# Side-chain substitutions in a minibinder for an Aliiruegeria monooxygenase

The target is an antibiotic biosynthesis monooxygenase from Aliiruegeria.

Target sequence: MKPPVYSLVDFKVRTEKLGYARRRMRKAEQFARSKPGVLQFHFLQDHADPTVFTGYGIFASNDDLDSYRSSMQEMSENDSEFNDMLDPKLPMSVRVLDRI

Starting binder: SLNLSPERMDEWIEDTEEFIEDQLEHYASIMKEYEAAGLEDSLEYKYAKAMYRLHERLKKQLAKAKSDKEKAELILGFFKEFNKVLADKRAALQ

The two are predicted to dock like this:
Amino acid sequence: MKPPVYSLVDFKVRTEKLGYARRRMRKAEQFARSKPGVLQFHFLQDHADPTVFTGYGIFASNDDLDSYRSSMQEMSENDSEFNDMLDPKLPMSVRVLDRI
Amino acid sequence: SLNLSPERMDEWIEDTEEFIEDQLEHYASIMKEYEAAGLEDSLEYKYAKAMYRLHERLKKQLAKAKSDKEKAELILGFFKEFNKVLADKRAALQ
Repeated sequence: MKPPVYSLVDFKVRTEKLGYARRRMRKAEQFARSKPGVLQFHFLQDHADPTVFTGYGIFASNDDLDSYRSSMQEMSENDSEFNDMLDPKLPMSVRVLDRI
Repeated sequence: SLNLSPERMDEWIEDTEEFIEDQLEHYASIMKEYEAAGLEDSLEYKYAKAMYRLHERLKKQLAKAKSDKEKAELILGFFKEFNKVLADKRAALQ
């Protein structure tokens, strides 16, 4: 049995959008958890800087992670409000991690 | 910088008020932890206290505001100060 795959997605939210972002990310979390092969998913807010968010995901396989990413890209393409909330000072970054 | 319909403005104000309440709890928790540890002179404590005072002031101002337009102006002004506090913290950590 292969170990699960981990993903971290970091991004920054414009300060005036922080209230919206928290509500929007809870919905995005529910969407992520509905996808096949998503074992765990949380949107997290940085303890020290409330403008910084991390999507923390655990996936059954790389294929499940890729499928999830495709679904999120499709959803984001049609969501101008999500794109407007992002602060370009910290570009969105993705890290795929293997368990030791 | 906000160009919102009345319905969207109501939503944005409500979302911001919920955020303010969550932030007050967050910074109060940090302050309590640092006070118990005797660390009131730390940068982390001073930052948390500054943020707590800023959010508390907005909460009091919003309670007195008489229109959504007034609330929106208060929130935008608050976020300008919020950005300054964050920038000062980043500079102090370098």

Nothing here was tested at the bench: all structures and binding effects are model predictions.

## Phe79→Tyr, Asn83→Asp and Arg90→Lys

In the binder's third helix, Phe79 rests against target Thr15 and Glu16, Asn83 hydrogen-bonds to Thr15, and Arg90 forms a salt bridge with target Asp49. Do these substitutions enhance binding?

No, predicted binding falls, and no reliable pose emerges. Asp83 might repel nearby target Glu16, but this step cannot single out a cause.

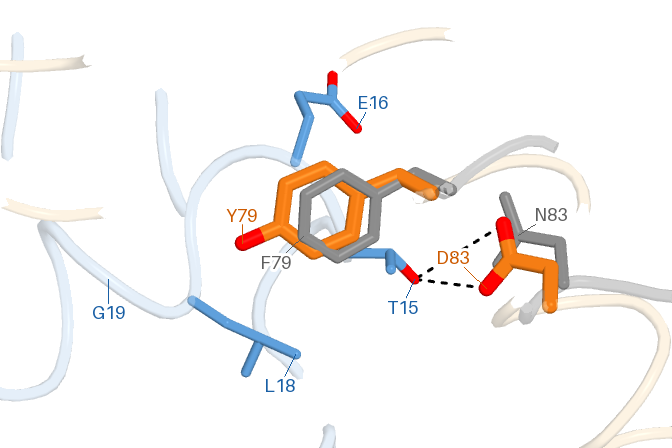
Phe79→Tyr and Asn83→Asp near target Thr15 and Glu16, with old side chains gray, new ones orange and target residues blue. Here and below, any dashes link polar atoms that lie close in one sampled model; some don't hold up in repeat predictions, and the text doesn't count them.

## Tyr47→Phe

Binder Tyr47, in the second helix, only grazes target Ala48. Would you expect removing its hydroxyl to help engagement?

No, it is predicted to hinder engagement severely. The model cannot settle on a placement, and so light a contact does not explain the loss.

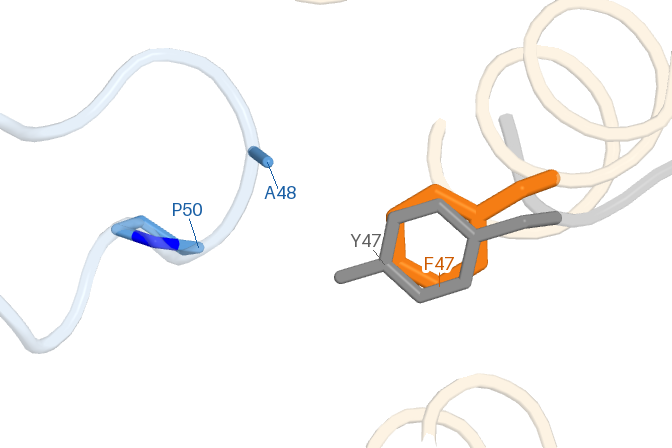
Tyr47→Phe beside target Ala48 and Pro50.

## Arg8→Asn, Phe19→Tyr and Phe82→Ala

Binder Arg8 pairs with target Glu81, Phe19 lies against target Leu18 and Arg22, and Phe82 sits among target Thr15, Leu18 and Pro50. Is changing all three worth it?

Probably not; binding is predicted to fall sharply, with no dependable pose. Losing a charge pair or a large hydrophobic ring could each contribute.

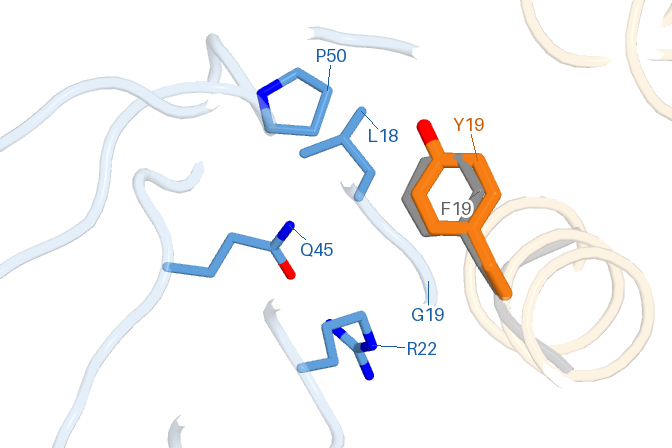
Phe19→Tyr laid onto the baseline pose, near target Leu18, Gly19 and Arg22.

## Arg8→Tyr

Here the binder changes only at Arg8, the first-helix partner of target Glu81. Does tyrosine represent an improvement?

No, the model predicts a regression and leaves the docking uncertain. Neutral tyrosine cannot form the salt bridge, which suggests that positive charge matters here.

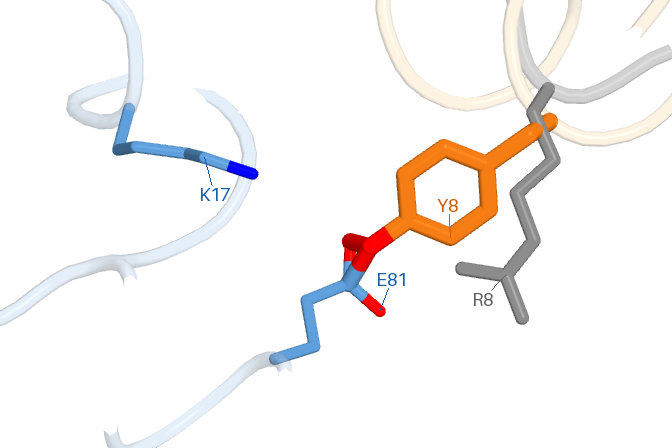
Arg8→Tyr near target Lys17 and Glu81.

## Phe19→Tyr, Phe82→Thr and Asn83→Asp

Binder Phe19 and Phe82 both touch target Leu18, while Asn83 bonds to target Thr15. Does this variant hold on as well as before?

No, it is expected to hold on less well, and its position is unresolved. Threonine may be too small and polar to replace the ring at 82, though the other substitutions could share responsibility.

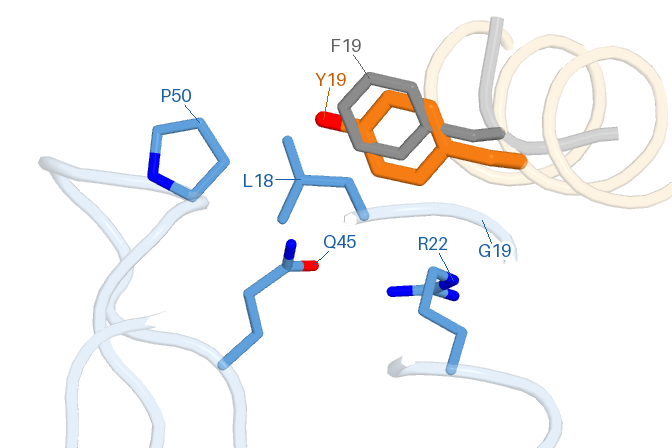
Phe19→Tyr near target Leu18, Arg22 and Pro50.

## Asp15→Phe

Binder Asp15 lies against Gly19, Tyr20 and Arg23 on a target helix, forming a salt bridge with the arginine. Should we expect phenylalanine to boost binding?

No, expect a steep decline, with no trustworthy pose. The ring removes the charge pair and probably crowds a spot where the helices come close.

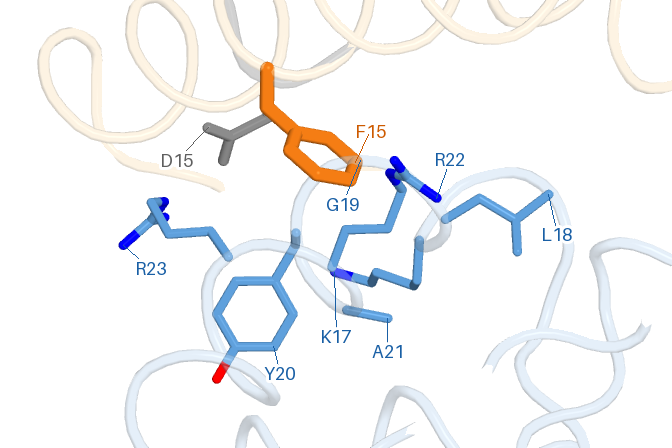
Asp15→Phe laid onto the baseline pose, near target Gly19, Tyr20 and Arg23.

## Ser1→Asn, Ile30→Val and Asn83→Phe

Binder Ser1 has no lasting target contact, Ile30 brushes target His47, and Asn83 hydrogen-bonds to target Thr15. Does this trio enhance binding?

No, it greatly reduces predicted binding, and the arrangement becomes uncertain. Phenylalanine cannot make asparagine's hydrogen bond, a plausible but unisolated cause.

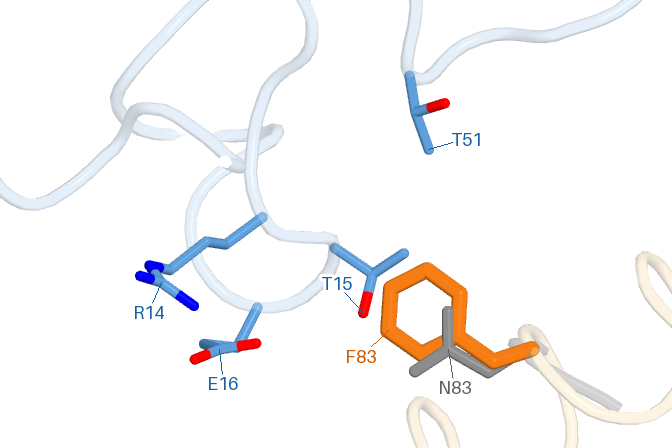
Asn83→Phe laid onto the baseline pose, near target Thr15 and Glu16.

## Tyr27→Phe, Lys32→Ala and Arg90→Lys

Binder Tyr27 skims target Pro50, Lys32 makes no regular contact, and Arg90 pairs with target Asp49 near the like-charged target Lys12. Would you expect these substitutions to help engagement?

Yes, the model says they should help, and all three enter the baseline. Their own contacts hardly change, with Lys90 keeping the salt bridge. Elsewhere, binder Gln23, Ile30 and Leu86 now press against target Pro50, His47 and Asp49, respectively. The binder may sit more snugly on this loop, though no single substitution can take the credit.

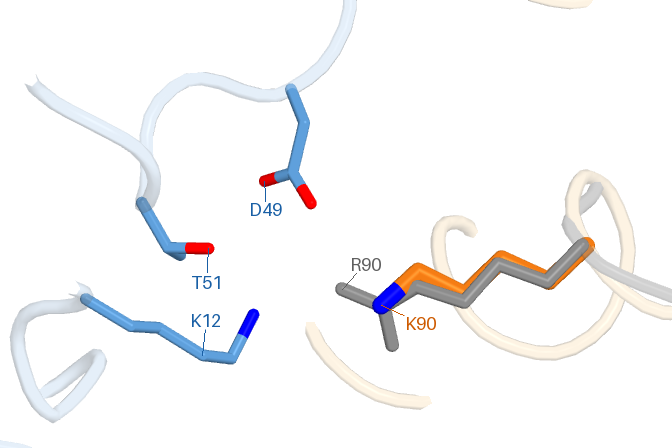
Arg90→Lys near target Lys12 and Asp49.

## Glu18→Ala, Phe19→Tyr and Phe79→Tyr

In the new baseline, Glu18 pairs with target Arg22, Phe19 touches target Leu18, and Phe79 covers target Thr15 and Glu16. Are these substitutions worth making?

Probably not; a large drop in binding is predicted, without a convincing pose. Tyr79 has appeared in both this setback and the first, so its hydroxyl may fit poorly, but it is never tested alone.

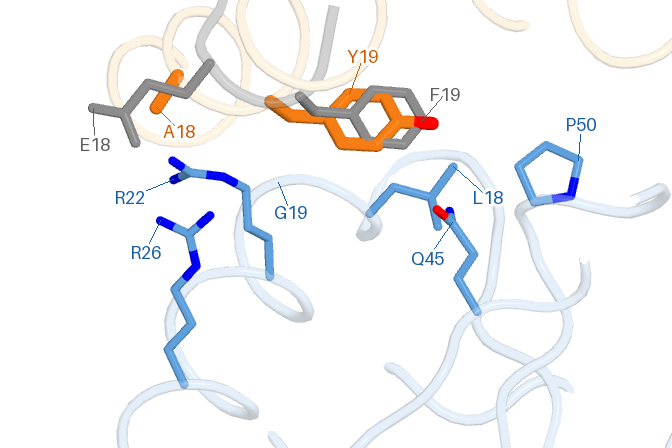
Phe19→Tyr and Glu18→Ala near target Leu18, Arg22 and Arg26.

## Phe19→Trp, Tyr47→Trp and Lys89→Glu

Binder Phe19 meets target Leu18, Tyr47 now leans on target Ala48 and hydrogen-bonds to its backbone, and Lys89 lightly touches that alanine. Is this variant an improvement?

No, it is a predicted regression, with no clear placement. The tryptophans may be too bulky, or Glu89 may be unwelcome near target Asp49.

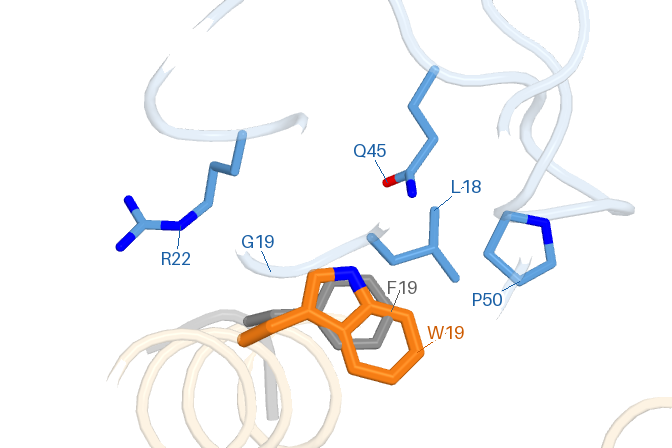
Phe19→Trp near target Leu18, Gly19 and Pro50.

## Asp22→Glu

Binder Asp22 forms salt bridges with target Arg22 and Arg26. Does the longer glutamate hold on as well?

Yes, about as well in the prediction, and the baseline keeps aspartate. Glu22 preserves both bridges and also lies along target Arg22. The flexible arginines can apparently accommodate either length of acid.

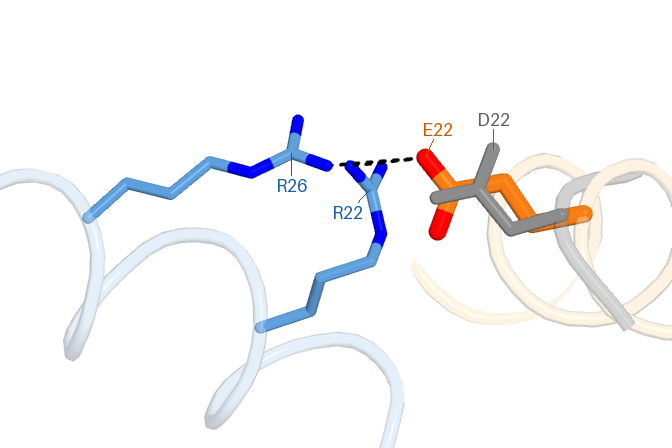
Asp22→Glu beside target Arg22 and Arg26.

## Phe19→Tyr, His26→Phe and Tyr47→Phe

Binder Phe19 contacts target Leu18. Binder His26 and Tyr47 rest on target His47 and Ala48, respectively, each with a hydrogen bond to the backbone. Should we expect a boost from this combination?

Yes, a large boost is predicted, and this becomes the baseline. Tyr19 touches target Leu18 and Gly19, Phe26 spans target Gln45 and His47, and Phe47 meets target Pro50. Binder Lys89 regains a hydrogen bond to the backbone of target Ala48 and Asp22 settles against target Arg22, while Gln23 leaves target Pro50.

Better nonpolar packing plausibly outweighs the lost hydrogen bonds. Context seems important: Phe47 alone hurt the starting design, and Tyr19 appeared in several weaker variants. Only Phe26 is new, but its separate contribution is unknown.

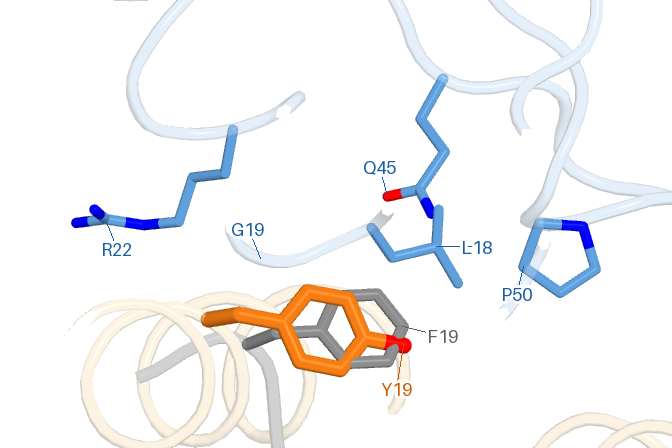
Phe19→Tyr near target Leu18, Gly19 and Gln45.

## Asp15→Glu, Phe82→Leu and Lys89→Arg

Binder Asp15 pairs with target Arg23, Phe82 touches target Thr15, Leu18, Pro50 and Thr51, and Lys89 bonds to the backbone of target Ala48. Do these conservative substitutions enhance binding?

No, they sharply reduce predicted binding. Glu15 stays against the target helix but loses the salt bridge, Leu82 reaches only target Thr15, and Arg89 loses the hydrogen bond. Binder Glu14 and Glu18 pick up target Arg23, but Gln23 loses a hydrogen bond to target Gln45, and Arg8 approaches the like-charged target Lys17. Side-chain shape seems to matter even when chemistry is conserved.

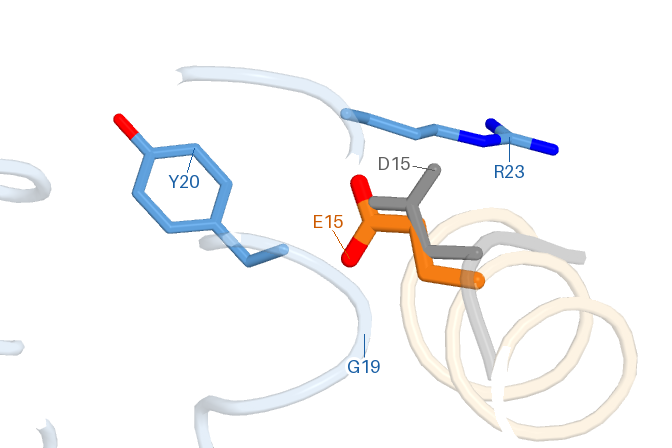
Asp15→Glu beside target Gly19, Tyr20 and Arg23.

## Gln23→Tyr, Met51→Thr and Phe82→Trp

Binder Gln23 hydrogen-bonds to target Gln45, Met51 grazes target Pro50, and Phe82 nestles between target Leu18 and Pro50. Would you expect these replacements to help engagement?

No, they are predicted to hinder it badly, leaving no credible pose. Tryptophan may overfill the site at 82, and tyrosine may disrupt the bond to target Gln45.

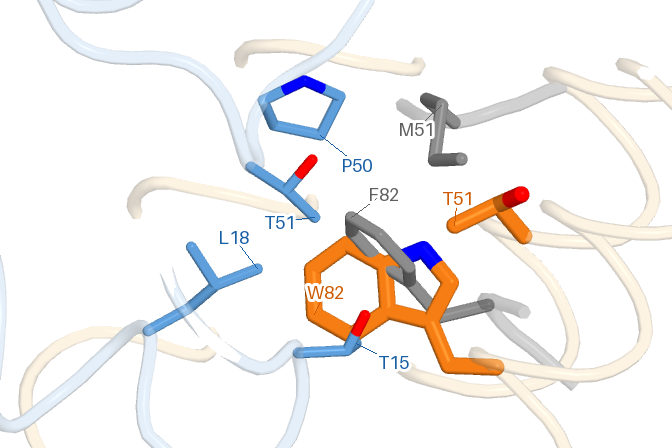
Phe82→Trp and Met51→Thr near target Thr15, Leu18, Pro50 and Thr51.

## Thr16→Asn

Binder Thr16, in the first helix, makes only glancing contact with target Gly19. Is asparagine worth a try?

Probably not; predicted binding falls steeply and the pose becomes unreliable. The contacts offer little explanation, though asparagine may suit the helix or the tight space poorly.

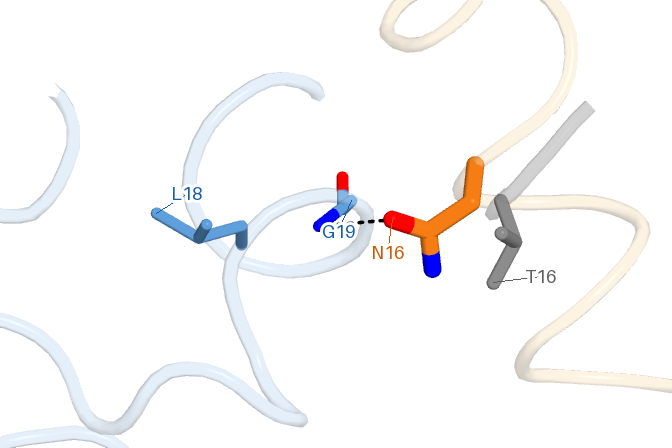
Thr16→Asn near target Leu18 and Gly19.

## Glu18→Ala

Binder Glu18 forms a salt bridge with target Arg22. Does alanine on its own represent an improvement?

Yes, a predicted improvement, and it is kept. Ala18 sits against target Arg22 and hydrogen-bonds to it through the backbone. Binder Asp22 already pairs with that arginine, so the glutamate may be dispensable, and alanine favors helices. Its earlier poor showing came with other substitutions on a different baseline.

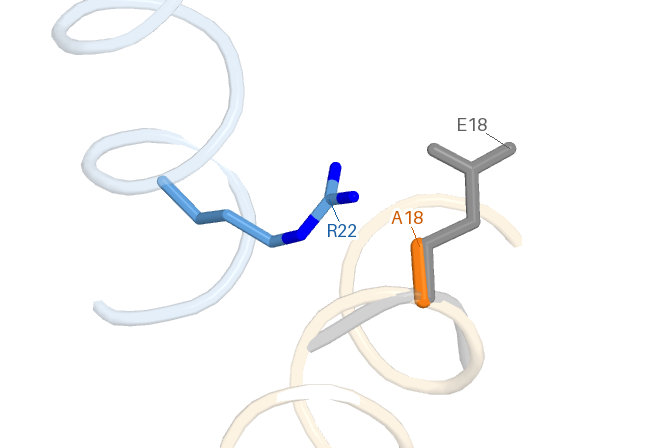
Glu18→Ala beside target Arg22.

## The resulting binder

The best design carries Glu18→Ala, Phe19→Tyr, His26→Phe, Tyr27→Phe, Lys32→Ala, Tyr47→Phe and Arg90→Lys. It is predicted to bind far better than the starting binder, with a confidently modelled interface.

Final binder: SLNLSPERMDEWIEDTEAYIEDQLEFFASIMAEYEAAGLEDSLEYKFAKAMYRLHERLKKQLAKAKSDKEKAELILGFFKEFNKVLADKKAALQ

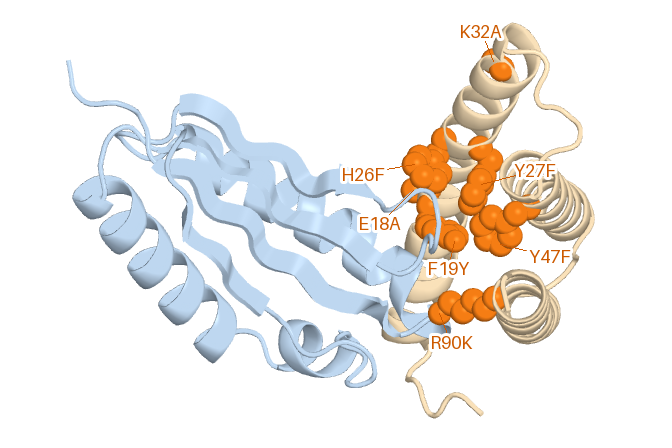
The final complex, with the target pale blue, the binder pale orange and the substituted side chains as orange spheres.

## What this target wants

Along the target's arginine-rich helix, the predictions favor aspartate at binder position 15 for Arg23, either acid at 22 for Arg22 and Arg26, and a small alanine at 18. Positive side chains at binder 8 and 90 complement target Glu81 and Asp49.

Around target Leu18 and the stretch from Gln45 to Thr51, they favor aromatic packing from binder Tyr19, Phe26, Phe27, Phe47 and Phe82, with Phe79 over target Thr15 and Glu16. Binder Gln23, Asn83 and Lys89 add hydrogen bonds to target Gln45, Thr15 and the Ala48 backbone, respectively.

In the binder, the predictions discourage a ring at 8 or 15 and asparagine at 16. Every variant replacing Phe79, Phe82 or Asn83 also fares worse, although always with other substitutions. Finally, they favor judging substitutions in context, since Phe47 hurts alone yet belongs to the best design.